Client: The target is shikimate kinase from Clostridia: MKNIILCGFMGCGKTTVGENLKKKSGMNLIDTDAYIEETEGMTISKIFEKYGESYFRDLEYKACKELSKKSGIIISTGGGALTFQRNVDVLKENGTIVLIDVPLEVLKERLKNDTTRPLLQRPDKDKAMKELYEKRMPLYKNASDVVINGDNSPLKVASDILNAVK

The starting design is a 67-residue minibinder: QFTSQEVVETMEYMYEYFFDKAGTPQAEEGIRALKSFAKNALKNPELSPDARKKAKEYLKLAKELEK

How does it sit on the target?

Consultant: Its first helix supplies most of the interface, lying against the target's Met10, Ile44, Phe48 and Leu132. The second helix reaches target Thr43 and Ser45, and the third adds salt bridges. Every structure here is computed, so each effect on binding is a prediction rather than a measurement.

Client: Binder Leu61, in the third helix, has no stable target contact. Does Leu61 to Lys give better affinity?

Consultant: Yes, far better predicted affinity, making this the current lead. Lys61 has no stable contact either, but the binder shifts, bringing its Thr10 against target Gly52 and its Glu16 against target Leu132, while its Glu12 loses a salt bridge. Local contacts don't explain the gain.

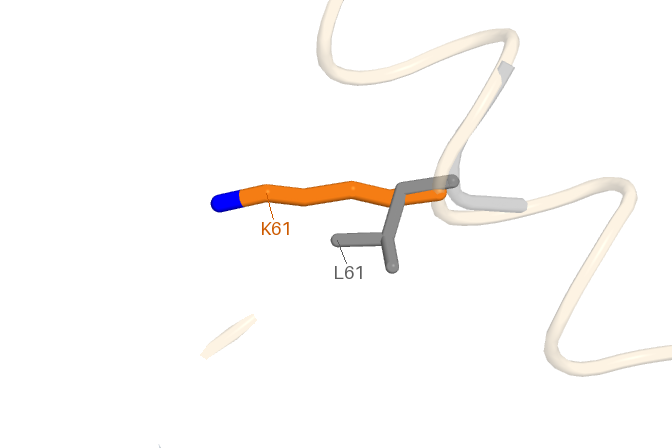
Leu61 to Lys, old side chain gray and new orange; target residues, blue in other close-ups, are too distant to draw. Dashes in these pictures mark polar contacts in a single prediction; only those that persist from model to model count as bonds in the text.

Client: The binder's last residue, Lys67, makes no lasting contact. True or false: Lys67 to Gln binds less tightly than the current lead.

Consultant: False; predicted binding is roughly equal, and Lys67 stays. Glutamine also fails to engage the target, which probably explains the indifference.

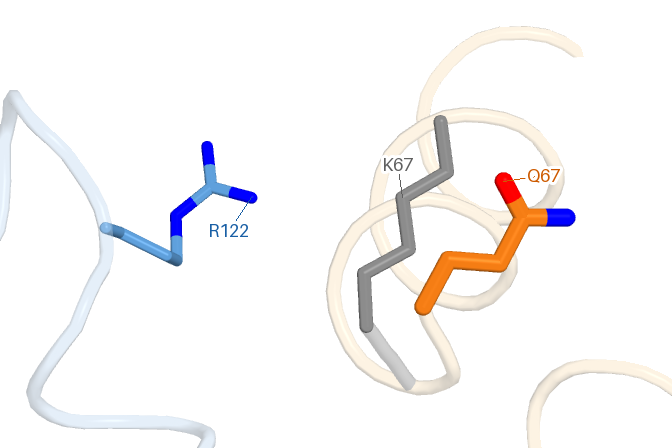
Lys67 to Gln, with target Arg122.

Client: Binder Leu65, in the third helix, rests on target Leu119. Is Leu65 to Pro positive, negative or null for affinity?

Consultant: Null, by prediction, so the lead stands. Proline gives up that contact, which apparently contributes little.

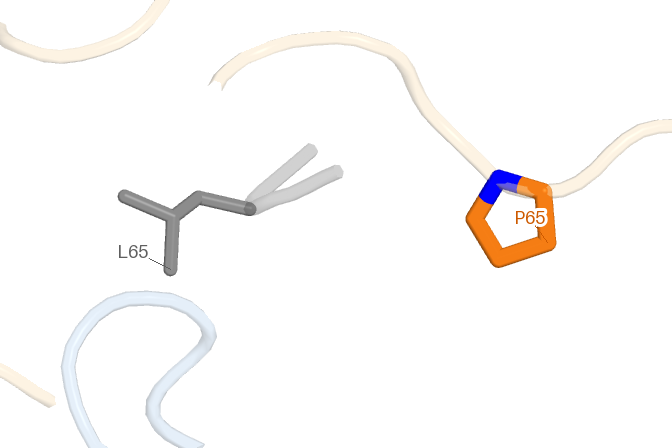
Leu65 to Pro, with no target residue near enough to draw.

Client: Binder Phe19, in the first helix, nestles among target Met10, Leu120, Ala128 and Met129. Might Phe19 to Ala bind more poorly?

Consultant: Yes, much poorer binding is expected. Alanine only grazes Leu120, and binder Ala22 and Ile31 lose target Leu119. A methyl group is probably too small to cover this hydrophobic patch.

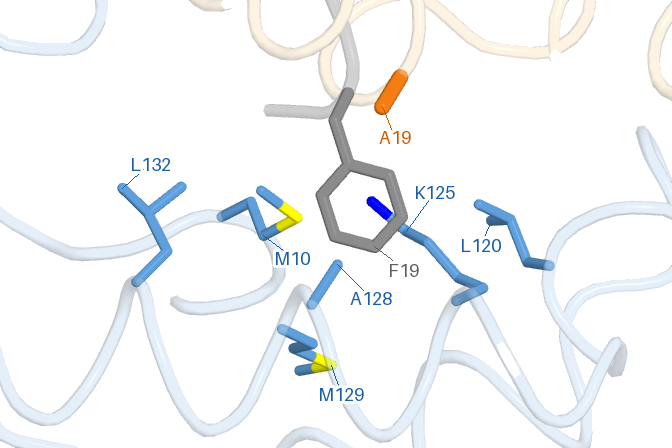
Phe19 to Ala, with target Met10, Leu120, Ala128 and Met129.

Client: On the same helix, Tyr17 hydrogen-bonds to target Asp33 and lies against Ile44, Phe48 and Phe56. What does Tyr17 to Lys do?

Consultant: It weakens predicted binding. Lysine forms a salt bridge with Asp33 and a hydrogen bond to the target's Gly79 backbone, but leaves Ile44 and Phe48 and approaches positively charged target Arg57. Lost packing and repulsion may outweigh the new bonds.

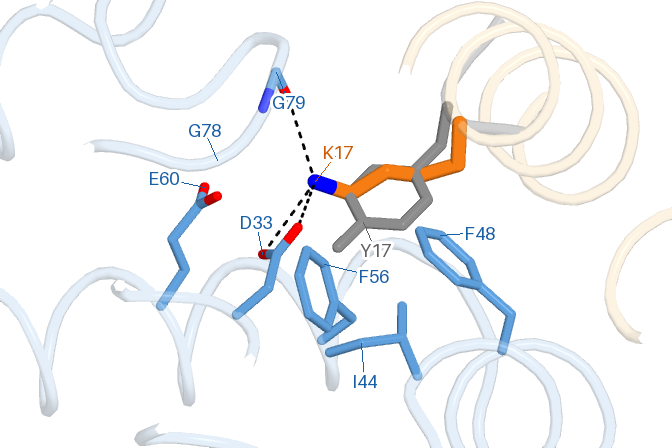
Tyr17 to Lys, with target Asp33, Ile44, Phe48, Phe56 and Gly79.

Client: Binder Glu29, in the second helix, hydrogen-bonds to target Thr43 and touches Ser45. Imagine changing only Glu29 to Tyr. How would affinity compare?

Consultant: Far lower than the current lead's, in the model. Tyrosine loses Thr43 and only brushes Ser45. This small polar site seems to suit a carboxylate better than a bulky ring.

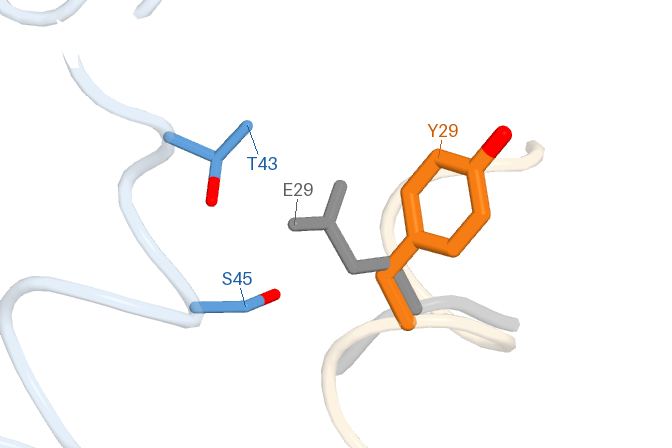
Glu29 to Tyr, with target Thr43 and Ser45.

Client: Binder Glu16, in the first helix, touches target Leu132 and forms a salt bridge with Lys135. Does Glu16 to Tyr improve affinity?

Consultant: No, predicted affinity is poorer. Tyrosine keeps Leu132 but, being neutral, loses the salt bridge, the likely cause of the drop.

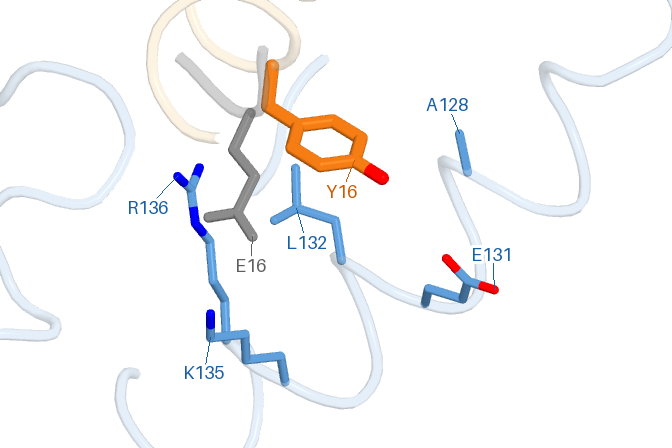
Glu16 to Tyr, with target Leu132, Lys135 and Arg136.

Client: Binder Ala22, in the loop after the first helix, touches target Leu119 and Leu120, and its backbone hydrogen-bonds to Arg117. True or false: Ala22 to Asp binds less tightly.

Consultant: True, it is predicted to bind less tightly. Yet aspartate keeps the Arg117 bond and adds hydrogen bonds to the backbones of both leucines, so the contacts don't explain the loss. Partly burying a charge may be costly.

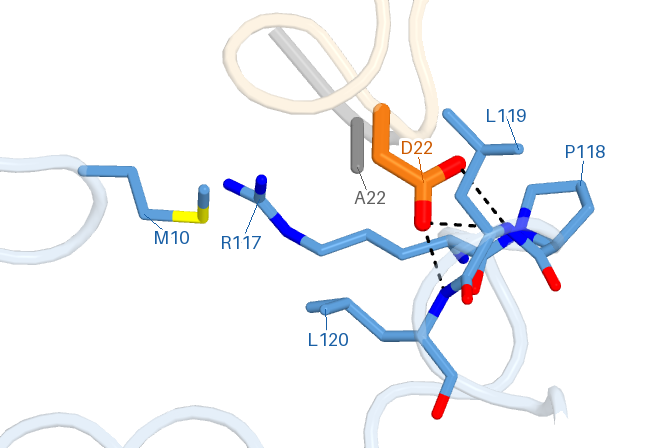
Ala22 to Asp, with target Arg117, Pro118, Leu119 and Leu120.

Client: Back to binder Tyr17, with its bond to target Asp33 and its hydrophobic neighbors. How would you rate Tyr17 to Ile?

Consultant: Most likely negative for computed affinity. Isoleucine touches only target Ile44, and the binder repositions. A short, branched side chain probably cannot span the site as tyrosine does.

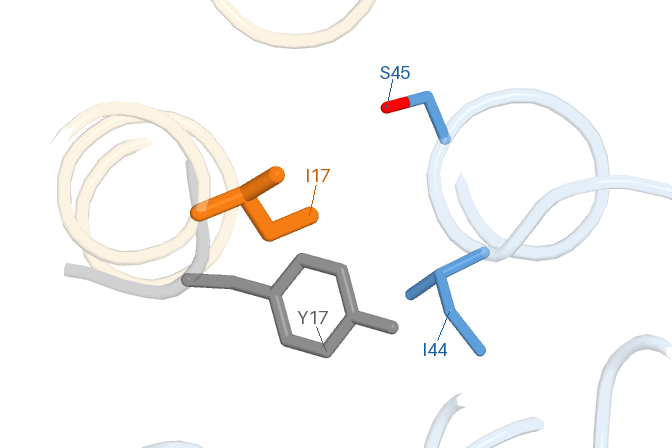
Tyr17 to Ile, with target Ile44 and Ser45.

Client: Binder Lys67 still has no regular partner. Might Lys67 to Ala bind more poorly?

Consultant: No; similar binding is expected, and the lead is unchanged. Alanine just skims target Pro118, and binder Ala22 loses its backbone bond to target Arg117 without evident cost. The terminal side chain again seems unimportant.

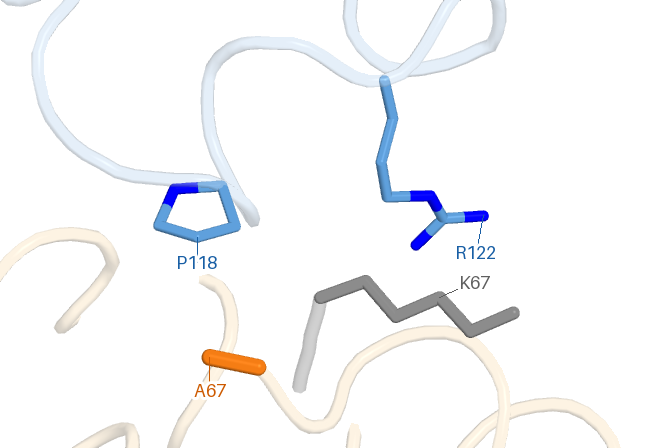
Lys67 to Ala, with target Pro118 and Arg122.

Client: Binder Phe19 occupies the patch around target Met10, while binder Phe37, in the second helix, leans on target Glu49. What do Phe19 to Ile and Phe37 to Ser do together?

Consultant: They greatly weaken predicted binding. This mutant cannot be placed reliably on the target, so its contacts are unknown. Removing both rings may cost packing, but neither change can be blamed alone.

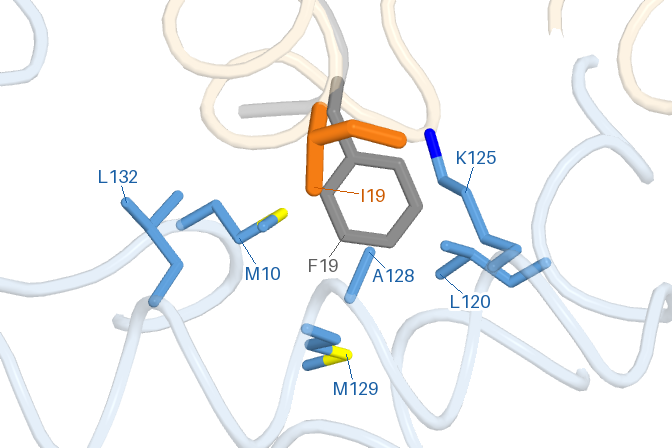
Phe19 to Ile, with target Met10, Leu120, Ala128 and Met129.

Client: Suppose the only change is binder Tyr17 to His, replacing the ring that meets target Asp33, Ile44, Phe48 and Phe56. How would affinity compare?

Consultant: It is predicted to be lower. Histidine keeps Ile44 and Phe48 but misses Asp33 and Phe56. As with lysine and isoleucine, incomplete coverage is the likely problem. The current lead still carries only Leu61 to Lys.

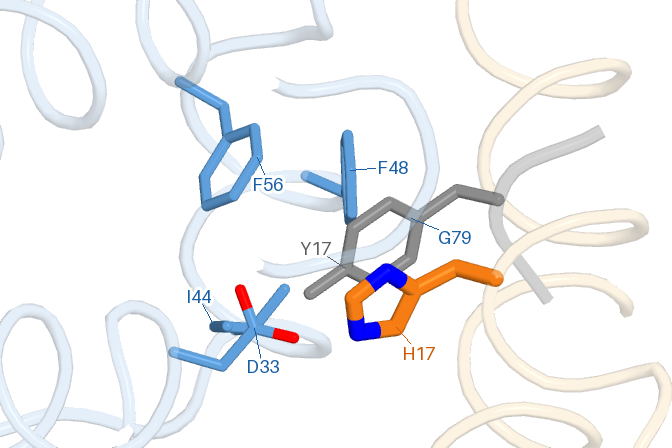
Tyr17 to His, with target Asp33, Ile44, Phe48 and Phe56.

Client: Binder Tyr13, one helical turn earlier, contacts target Phe48, Glu53, Phe56, Arg57 and Phe84. Does Tyr13 to Ala give better affinity?

Consultant: Yes, far better in the model, and it joins the current lead. Alanine keeps only Phe48 and Glu53, and binder Tyr17 loses its bond to target Asp33. Those losses don't explain an improvement. Perhaps tyrosine crowds this spot, while small, helix-favoring alanine lets the helix settle.

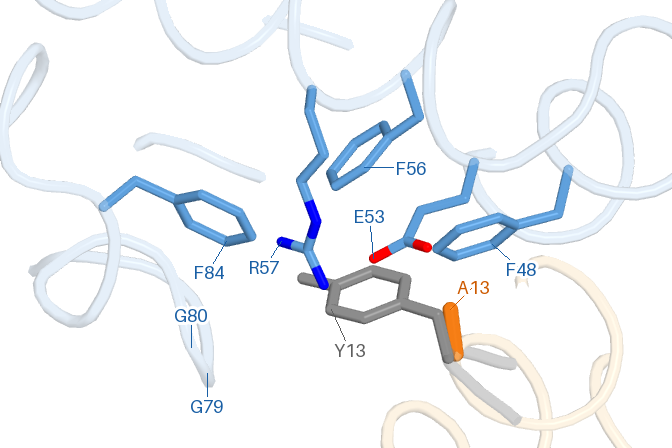
Tyr13 to Ala, with target Phe48, Glu53, Phe56, Arg57 and Phe84.

Client: Binder Phe19 now touches target Met10, Lys125, Ala128 and Met129. True or false: Phe19 to Leu binds less tightly.

Consultant: False; it is predicted to bind more tightly and is carried forward. Leucine sits against target Ala128 and Leu132, while binder Tyr15 gains Ala128 and binder Asp20 reaches target Gly79. It plausibly supplies the hydrophobic bulk alanine lacks while letting its neighbors approach.

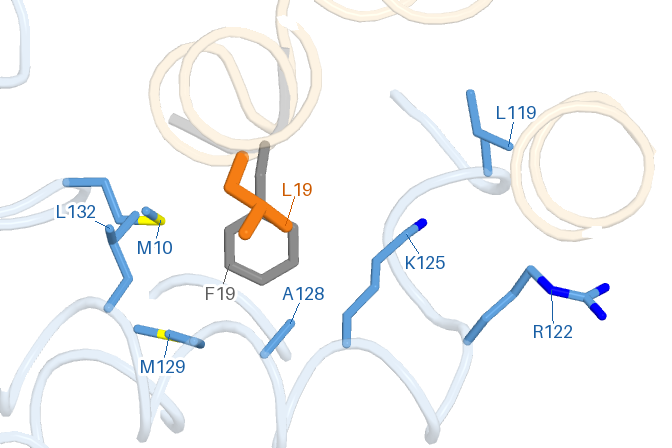
Phe19 to Leu, with target Met10, Ala128, Met129 and Leu132.

Client: Binder Glu9, in the first helix, sits near another negative charge, target Glu53. Rate Glu9 to Ala for affinity.

Consultant: Most likely null, by prediction, so Glu9 stays. Alanine removes the like-charge pairing and hardly reaches Glu53. Any repulsion there is probably mild.

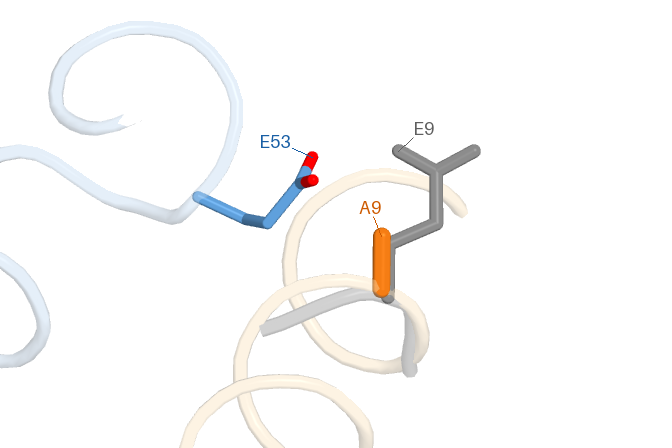
Glu9 to Ala, with target Glu53.

Client: Binder Leu19 rests on target Ala128 and Leu132. Might Leu19 to Pro bind more poorly?

Consultant: Yes, far poorer binding is expected. The binder moves, with proline meeting target Met10, Arg117 and Leu119, and binder Lys21 loses its salt bridge to target Asp33. Proline lacks the backbone hydrogen that helices bond through, so it probably distorts this one.

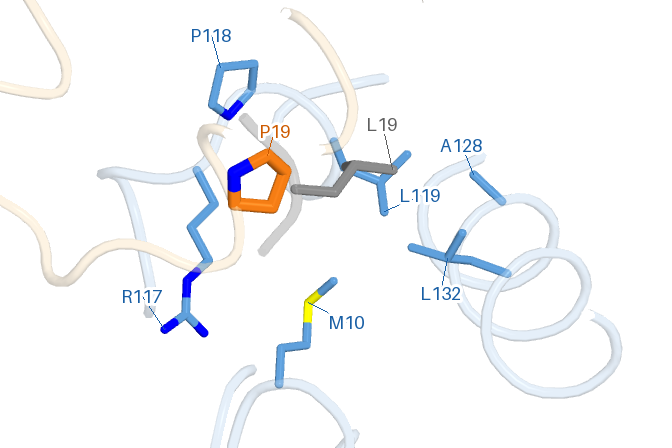
Leu19 to Pro, with target Met10, Arg117, Leu119, Ala128 and Leu132.

Client: Binder Phe18, in the first helix, touches target Lys125, and binder Lys61 has no stable partner. What do Phe18 to Ile and Lys61 to Leu do together?

Consultant: They strengthen predicted binding, and both enter the current lead. Ile18 lies against target Leu119, and the restored Leu61 grazes target Arg122. Binder Leu19 leaves target Ala128 and Leu132. The hydrophobic pairing with Leu119 may help, but the two changes cannot be separated. Lysine at 61 is evidently dispensable in this setting.

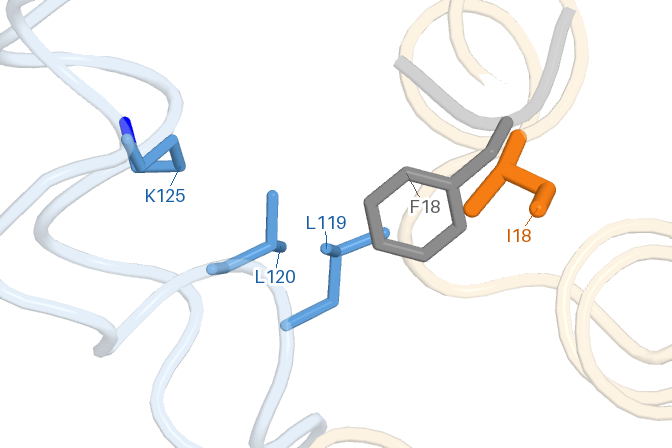
Phe18 to Ile, with target Leu119, Leu120 and Lys125.

Client: Binder Leu19 now rests on target Met10. Imagine changing only Leu19 to Phe. How would affinity compare?

Consultant: Modelled affinity is comparable, so leucine stays. Phenylalanine touches target Met10, Leu119, Met129 and Leu132, but binder Ile18 loses Leu119 and binder Tyr15 loses target Ala128. The gains and losses may cancel, suggesting that leucine's earlier advantage depends on its surroundings.

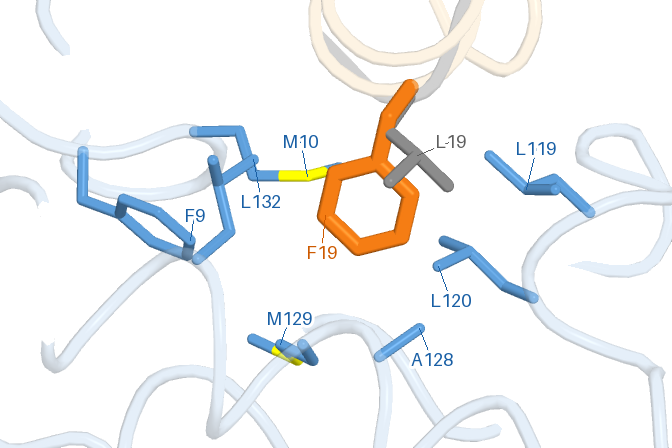
Leu19 to Phe, with target Met10, Leu119, Met129 and Leu132.

Client: Binder Ala33, in the second helix, touches target Ser45 and Glu49. Does Ala33 to Val give better affinity?

Consultant: No, predicted affinity is about equal, and alanine stays. Valine keeps both contacts and adds target Lys46, but binder Gly30 loses its backbone hydrogen bond to Ser45, possibly an even trade.

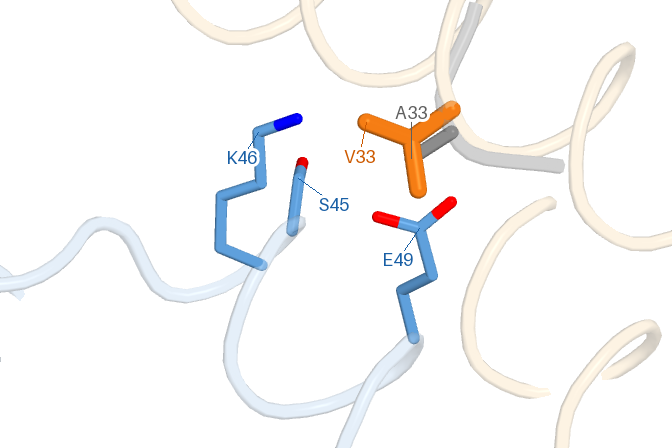
Ala33 to Val, with target Ser45, Lys46 and Glu49.

Client: Which design ranks best overall?

Consultant: The one with Tyr13 to Ala, Phe18 to Ile and Phe19 to Leu, and its original Leu61 restored. Its interface is modelled confidently, and it is predicted to bind far better than the start: QFTSQEVVETMEAMYEYILDKAGTPQAEEGIRALKSFAKNALKNPELSPDARKKAKEYLKLAKELEK

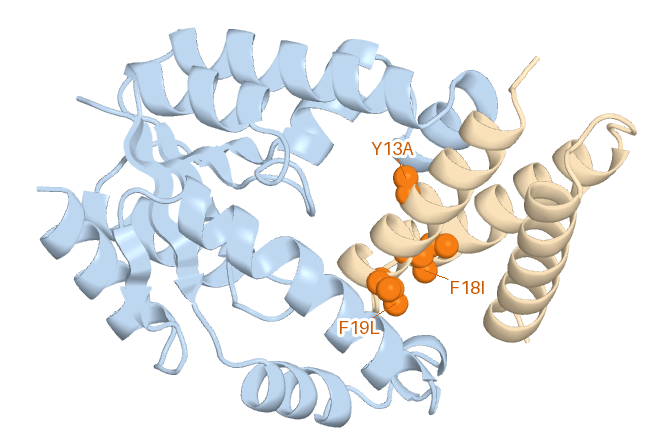
The final complex, target pale blue and binder pale orange, with side chains that differ from the start as orange spheres.

Client: What does this target want from a binder?

Consultant: The predictions favor a first helix with side chains sized to each site. On the binder, that means small alanine at 13 and full-sized tyrosine at 17, both against target Phe48. Binder position 19 suits a substantial hydrophobic residue, leucine or phenylalanine, near target Met10. Isoleucine at 18 fits against target Leu119, though its support comes only from a paired change.

Around that core, they favor keeping binder Glu16 opposite target Lys135 and Arg136, and binder Glu29 bonded to target Thr43. They disfavor tyrosine at either position, aspartate at binder 22, lysine, isoleucine or histidine at 17, and alanine or proline at 19. The changes tried at binder 9, 33, 65 and 67 make little predicted difference.